# Designing a minibinder against a Burkholderiaceae DUF6941 family protein

The target, a DUF6941 family protein from Burkholderiaceae: MEEITCFERSVSALFCDDIRHEVGGKVSLIGVYQHVALVPTFPARQGKLAVFVTCNSPKSKPFKRLTVKIYRDDNIQSQATFEPPQDAWESPGMLVTVANVFVMEQILIERETVFRIRAIFDDEEVLSSPALTFKAPHLAASRPPK

The starting minibinder: MKKKKWTIKRIEASVDEEGYVWVDVWAESEDGEEHYLWVQLPKGKDPEEAAEKMAEEIEEKGITIESV

Modelled complex:
């Protein structure tokens, strides 16, 4: 398929319950969420929360440094900074892809909470992906939040 | 503002079903959280050489992982 031109960078994120390494260098994403994670009530203990982040850049827009940040509401929960090797820019195709997986454990979610991703290329271009929001049904025991 | 200590546990390279070389980095925090990172390289690279080269570059340029 010929995309006309892929001159723009992109980031995608998939939130899931767990990630497993598979035979042959593959990974499996287990329990992938769309945009809402329903919990019976707050506070909720999330034993694991994994995030698979794919960052793409066209070879016409190389970068030296990529930082991926996971926000829990307005606070940084986790981040990683990576400088890809020069060989990555010599791969065939129009894009270089850097994938990141964050596996967070024993997260106590006290109220409706939004997890979001930001990818920062060379401290210049910032991209975001759709968020994951933890919600409880309005009839849950956490309904008096005040 | 406590930051966890992170350690790189593994750097590996492999060839996928289409012939692309992938380099994978796995890191683990002191309390067992994990981070995986991978990047695609051109076809035809020797995976052992690619892994050695990546290990050298990470030691020089590094990867920084921080979490609370």
């Amino acid at each position: 398929m010929e995309e006309i031109t892929c001159f723009e960078r992109s980031v995608s994120a998939l939130f899931c319950d767990d990630i497993r390494h598979e035979v042959g260098g593959k990974v499996s994403l287990i329990g992938v969420y769309q945009h809402v994670a329903l919990v019976p009530t707050f506070p909720a203990r999330q034993g694991k929360l994994a995030v698979f982040v794919t960052c793409n850049s066209p070879k016409s827009k190389p970068f030296k440094r990529l930082t991926v940040k996971i926000y829990r509401d307005d606070n940084i929960q986790s981040q990683a900074t990576f400088e890809p090797p020069q060989d990555a820019w010599e791969s065939p195709g129009m894009l270089v892809t850097v994938a990141n997986v964050f596996v967070m454990e024993q997260i106590l979610i006290e109220r409706e909470t939004v997890f979001r991703i930001r990818a920062i290329f060379d401290d210049e271009e910032v991209l975001s992906s759709p968020a994951l929001t933890f919600k409880a049904p309005h009839l849950a025991a956490s309904r008096p939040p005040k | 503002m406590k930051k966890k200590k992170w350690t790189i546990k593994r750097i590996e390279a492999s060839v996928d079903e289409e012939g692309y070389v992938w380099v994978d980095v796995w890191a683990e925090s002191e309390d067992g959280e994990e981070h995986y990172l991978w990047v695609q390289l051109p076809k035809g690279k020797d995976p052992e050489e690619a892994a050695e080269k990546m290990a050298e570059e990470i030691e020089e340029k590094g990867i920084t992982i921080e979490s609370v």

All structures and outcomes here were predicted rather than measured, and real binding may differ.

## 1. His35 to Phe

The predicted verdict on changing binder His35 to Phe was a gain. On strand 3, histidine had hydrogen-bonded to target Asn100 and the Val101 backbone. Phenylalanine gave up those bonds, still lay against target Asn100 and Phe102, and also reached Ala80, suggesting that this site preferred a nonpolar ring. This variant became the parent, the design on which further substitutions were made.

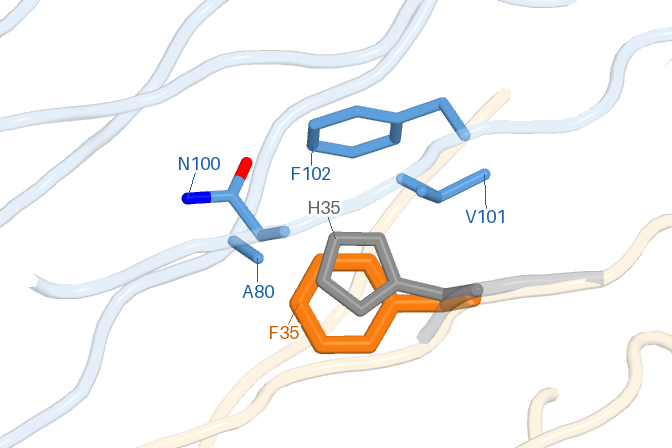
His35 to Phe, with the old side chain gray, the new one orange, and target Ala80, Asn100, Val101 and Phe102 blue. The close-ups each come from a single predicted structure, whose polar contacts are dashed; only those that persist from model to model count as bonds in the text.

## 2. Ile63 to Tyr

Changing binder Ile63 to Tyr was computed to destabilize binding. The strand 4 isoleucine had rested against target Phe82, whereas the variant could not be placed reliably on the target. The larger ring may have crowded the site. The parent was kept.

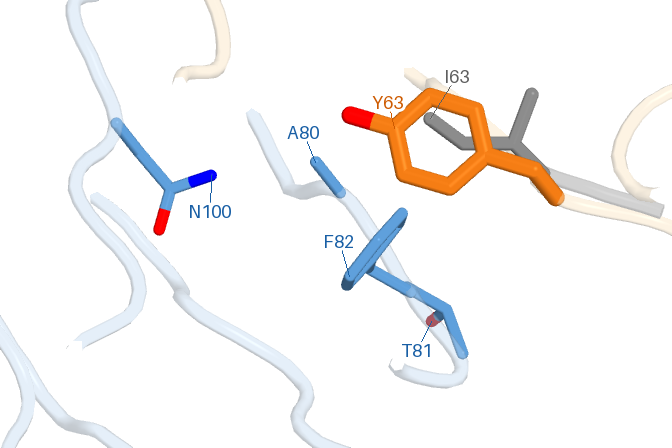
Ile63 to Tyr, near target Ala80, Thr81, Phe82 and Asn100.

## 3. Met1 to Leu, Glu57 to Trp, Glu66 to Gln

With Met1 to Leu, Glu57 to Trp and Glu66 to Gln included, the binder was expected to outbind the parent by a wide margin. At the N-terminus, leucine met target Ile76 and Gln79, where methionine had made no lasting contact. On the helix, glutamate had touched only target Pro85; tryptophan covered Glu83, Pro84 and Pro85 and hydrogen-bonded to the Glu83 backbone. On strand 4, glutamine kept the bonds to target Gln79 and made a backbone hydrogen bond to Ser78.

The pose also shifted, leaving binder Glu34 paired with target Val101 instead of Val103, and binder Phe35 against target Phe82 and Val98. Aromatic rings stack well on prolines, but no substitution could be credited alone. All three were carried forward.

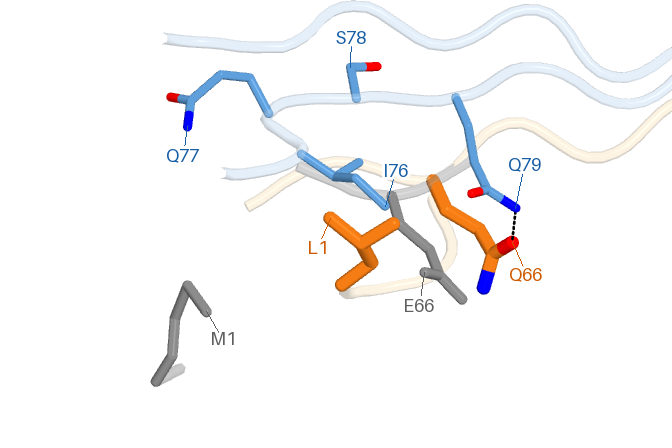
Glu66 to Gln and Met1 to Leu, beside target Ile76, Gln77, Ser78 and Gln79.

## 4. Leu37 to Gln

The Leu37 to Gln variant was predicted to bind far less tightly than the parent. The strand 3 leucine had contacted target Phe82. Glutamine kept that contact, reached target Val98 and hydrogen-bonded to Asn100, but burying an amide among hydrophobic groups probably cost more than the bond repaid. Leucine stayed.

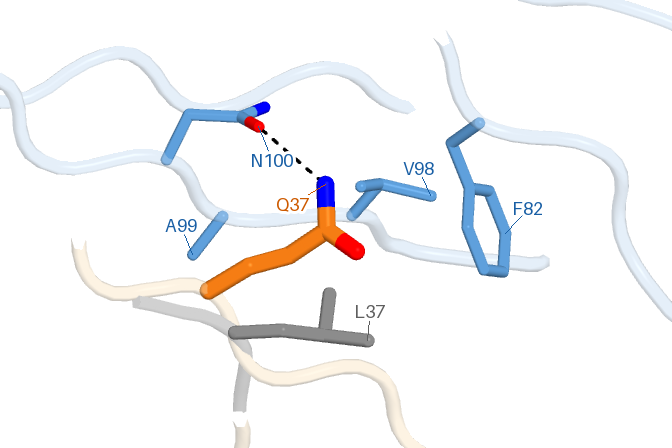
Leu37 to Gln, with the old binder overlaid on the new pose, near target Phe82, Val98 and Asn100.

## 5. Tyr36 to Asn

Carrying Tyr36 to Asn, the design was modelled as a weaker binder than the parent. On strand 3, tyrosine had hydrogen-bonded to target His21 and paired backbones with Ala99. Asparagine merely touched target His21 and paired with Val101 instead, so the long aromatic side chain may have helped hold the strand alignment. Tyrosine was retained.

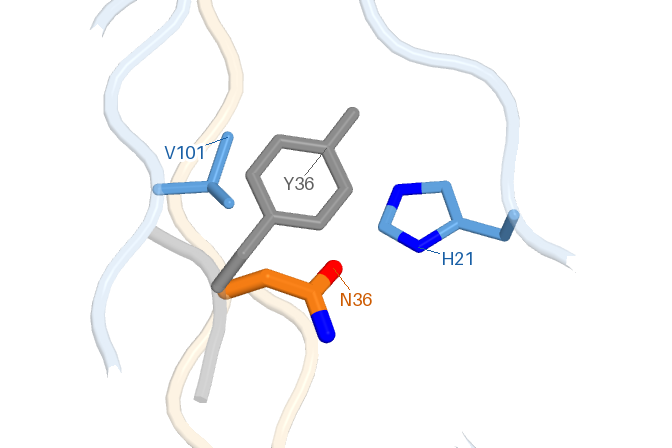
Tyr36 to Asn, with the old binder overlaid on the new pose, near target His21 and Val101.

## 6. Gln40 to Tyr

For binder Gln40 to Tyr, the computed verdict was a large loss. This strand 3 glutamine had made hydrogen bonds with target Lys59, Ser91 and Gly93. Tyrosine traded them for contact with target Pro92, perhaps being too bulky for this polar niche. The parent stood.

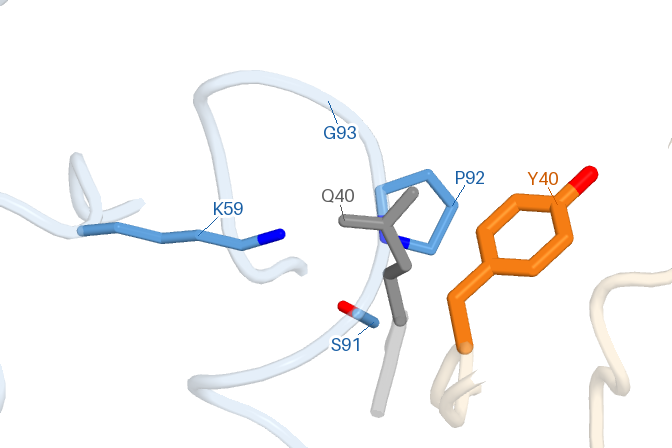
Gln40 to Tyr, among target Lys59, Ser91, Pro92 and Gly93.

## 7. Phe35 to Val

The binder substitution Phe35 to Val was predicted to destabilize binding. Phenylalanine had nestled against target Phe82 and Val98, while valine only grazed Ala80, Ala99 and Asn100. Hydrophobicity without reach was apparently insufficient, and the substitution was dropped.

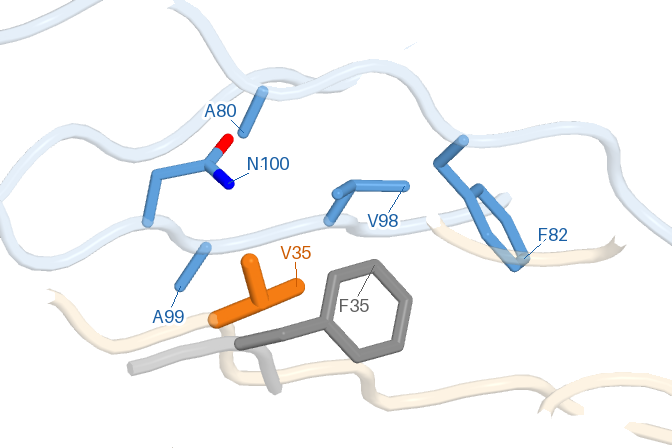
Phe35 to Val, near target Ala80, Phe82, Val98, Ala99 and Asn100.

## 8. Phe35 to Gln

With Phe35 to Gln in place, the binder was expected to fall far short of the parent. No dependable pose emerged, so the new contacts were unknown. Together with histidine and valine, this result suggested that the position needed both size and nonpolar character. Phenylalanine stayed.

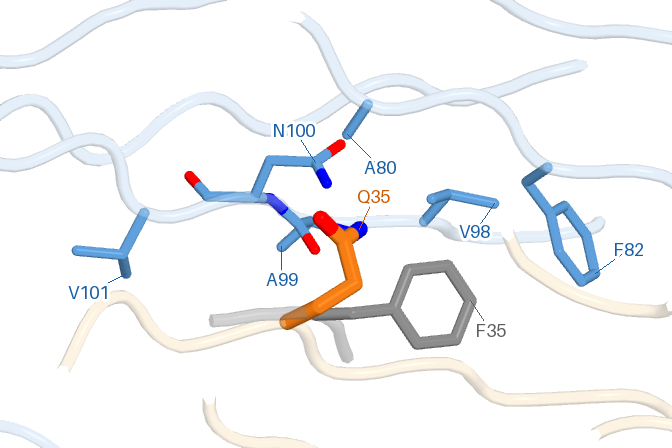
Phe35 to Gln, superimposed on the parent's pose, near target Phe82, Val98 and Asn100.

## 9. Ile63 to Leu

The Ile63 to Leu variant was computed to bind more tightly than the parent. Isoleucine had leaned on target Phe82, whereas leucine only brushed Thr81, so the contacts did not explain the gain. The variant became the new parent.

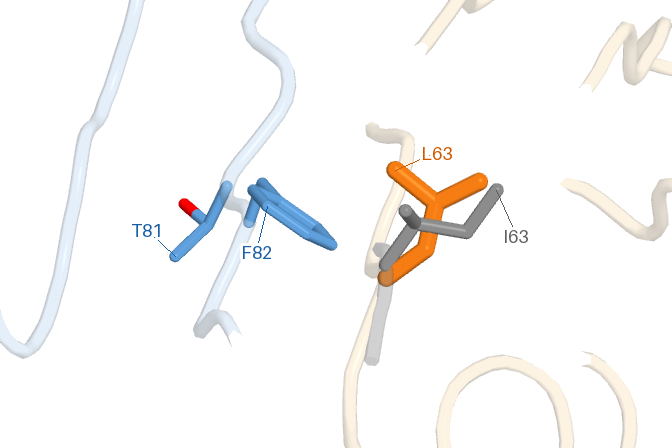
Ile63 to Leu, beside target Thr81 and Phe82.

## 10. Gly32 to Gln, Glu34 to Leu, Tyr36 to Met

Carrying Gly32 to Gln, Glu34 to Leu and Tyr36 to Met, the design was predicted to be a much weaker binder than the parent. All three lay on strand 3, where position 32 hardly met the target before or after. Binder positions 34 and 36 both lost hydrogen bonds to target His21, and their backbone partners slid from target Val101 and Ala99 to Val103 and Val101. Losing those polar anchors may have allowed the shift, though the effects were not separated. None was kept.

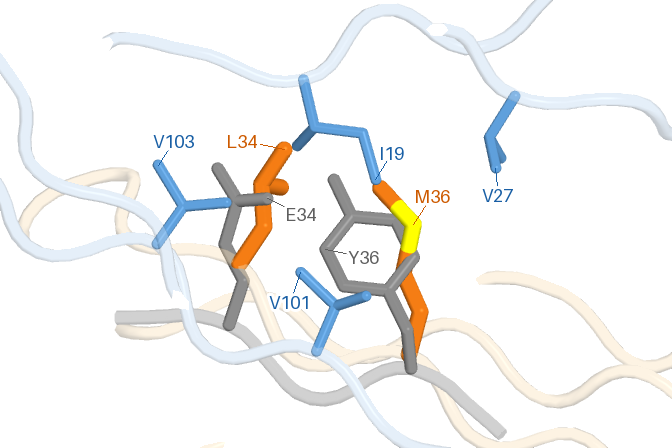
Tyr36 to Met and Glu34 to Leu, with the old binder overlaid on the new pose, near target Ile19, Val27, Val101 and Val103.

## 11. Tyr20 to Phe, Pro42 to Ala, Met54 to Ala

The modelled verdict on binder Tyr20 to Phe, Pro42 to Ala and Met54 to Ala was a large loss. The strand 2 ring at position 20 still met target Ser91 and Pro92. Loop position 42 stayed against target Asp87 and Glu90, adding a backbone bond to Asp87. On the helix, binder Ala54 lost methionine's contact with target Pro85, and the pose shifted. Lost packing or lost proline rigidity could have contributed. The parent remained.

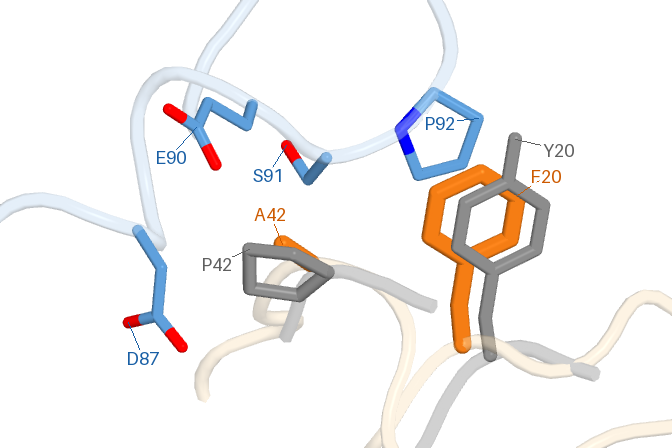
Pro42 to Ala and Tyr20 to Phe, with the old binder overlaid on the new pose, near target Asp87, Glu90, Ser91 and Pro92.

## 12. Gln40 to Ser

Changing binder Gln40 to Ser was predicted to be about neutral for binding. Serine lost the bond to target Gly93 but still hydrogen-bonded to Lys59 and Ser91, which tyrosine had not. A small polar group seemed sufficient, but without a clear gain, glutamine stayed.

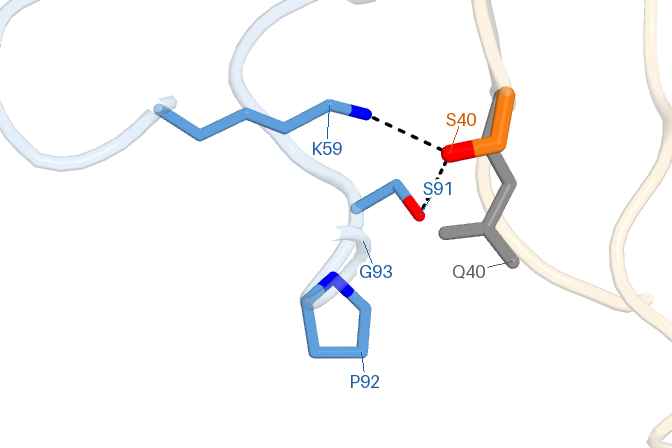
Gln40 to Ser, among target Lys59, Ser91, Pro92 and Gly93.

## 13. Tyr36 to Asp, Gly62 to Val, Leu63 to Phe

With Tyr36 to Asp, Gly62 to Val and Leu63 to Phe included, the binder was expected to underperform the parent badly. In the parent, these positions had respectively engaged target His21 and Ala99, bonded to the Glu83 backbone, and skimmed Thr81. The variant's placement was too uncertain to interpret. A buried charge, a strained loop at the former glycine and a crowding ring were all possible causes. All three substitutions were discarded.

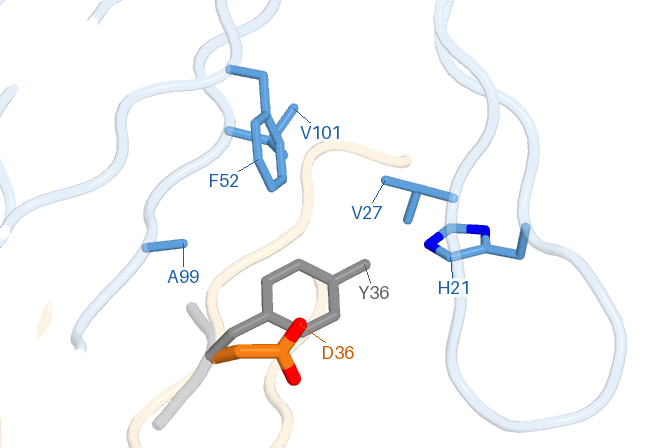
Tyr36 to Asp, superimposed on the parent's pose, near target His21, Val27, Phe52, Ala99 and Val101.

## 14. Leu1 to Phe, Glu34 to Leu, Trp38 to Ala

The variant with Leu1 to Phe, Glu34 to Leu and Trp38 to Ala was computed to bind far less tightly than the parent. Binder Phe1 preserved the contacts with target Ile76 and Gln79, but binder Leu34 lost the bonds to target His21 and Val101. Tryptophan had paired backbones with target Thr97 and covered Thr97 and Ala99, which alanine scarcely reached. A loosened strand 3 was the likely cause, though no single substitution could be blamed. The parent was kept.

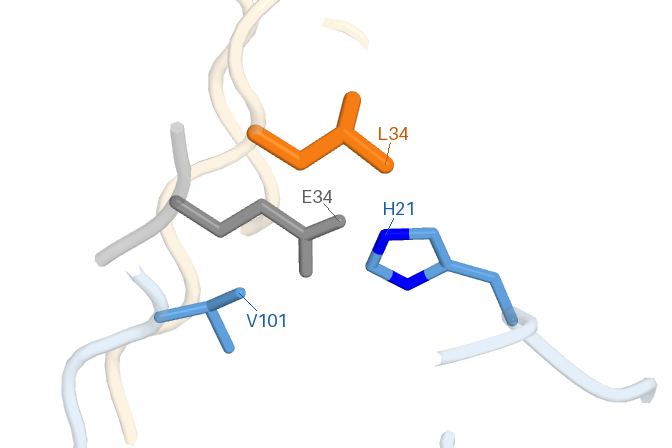
Glu34 to Leu, beside target His21 and Val101.

## 15. Lys61 to Gly

Carrying Lys61 to Gly, the design was predicted to be a weaker binder than the parent. The loop lysine had made only glancing contact with target Glu83, and glycine made none that persisted. Yet the pose shifted, and binder Leu1 left target Ile76 and Gln79. Local contacts explained little, although added flexibility may have mattered. Lysine stayed.

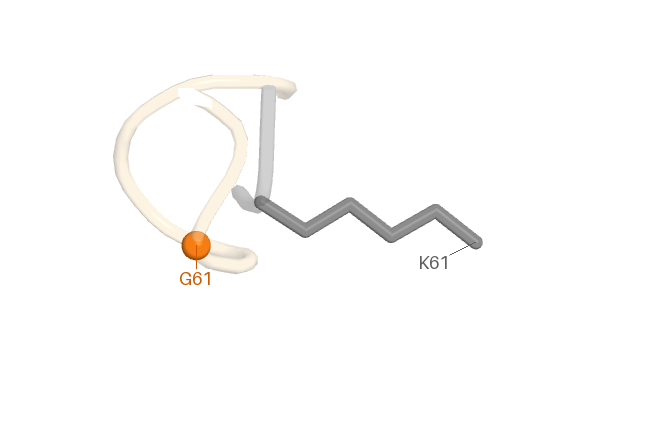
Lys61 to Gly, with no target residue near enough to draw.

## 16. Leu1 to Met, Phe35 to Val, Gln66 to Thr

For binder Leu1 to Met, Phe35 to Val and Gln66 to Thr, the computed verdict was a large loss. No trustworthy pose showed what became of the parent's contacts with target Ile76, Ser78, Gln79, Phe82 and Val98. The valine had been unfavorable alone in trial 7 and probably contributed, but the others' shares were unknown. None was carried forward.

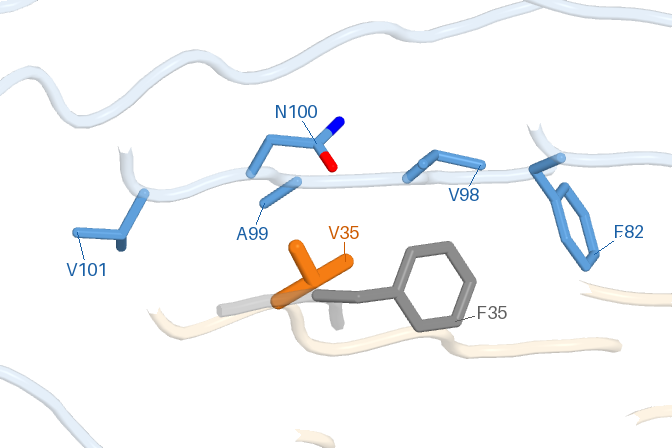
Phe35 to Val, superimposed on the parent's pose, near target Phe82, Val98 and Asn100.

## The final design and what the target wants

The best design overall came from trial 9: LKKKKWTIKRIEASVDEEGYVWVDVWAESEDGEEFYLWVQLPKGKDPEEAAEKMAEWIEEKGLTIQSV

It combined Met1 to Leu, His35 to Phe, Glu57 to Trp, Ile63 to Leu and Glu66 to Gln. It was predicted to bind far better than the start, with a confidently modelled interface.

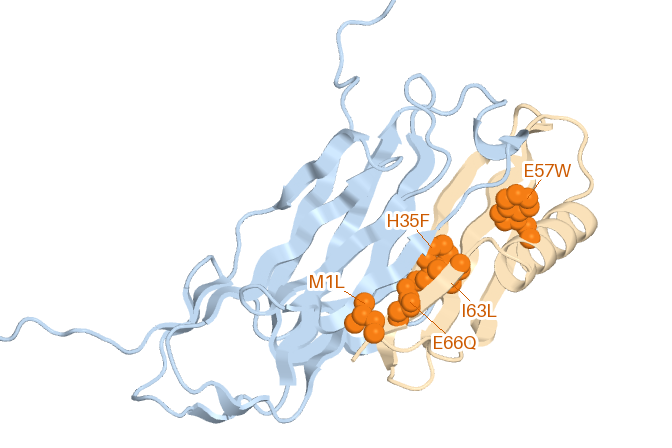
The final complex, with the target pale blue, the binder pale orange and side chains that differ from the start as orange spheres.

The predictions favored a binder that paired backbones along two target stretches: strand 3 with target Thr97, Ala99 and Val101, and strand 4 and its flanking loops with target Gln77, Gln79, Thr81 and Glu83. Around target Phe82 and Val98, they favored a nonpolar ring at binder position 35 and a hydrophobic side chain at 37. Binder position 63 did best with leucine.

Hydrogen bonding appeared useful elsewhere, with binder Glu34 and Tyr36 facing target His21, and glutamine or serine at binder position 40 facing target Lys59 and Ser91. The best model also set binder Trp57 and Met54 against target Pro85, binder Trp38 against target Thr97 and Ala99, and binder Leu1 against target Ile76. These four, like binder positions 34 and 66, were only changed in combinations, and the salt bridge from binder Lys45 to target Asp87 went untested.

In the binder, the predictions disfavored polar side chains at 35 or 37, a small one at 35, asparagine at 36, tyrosine at 40 or 63, and glycine at 61.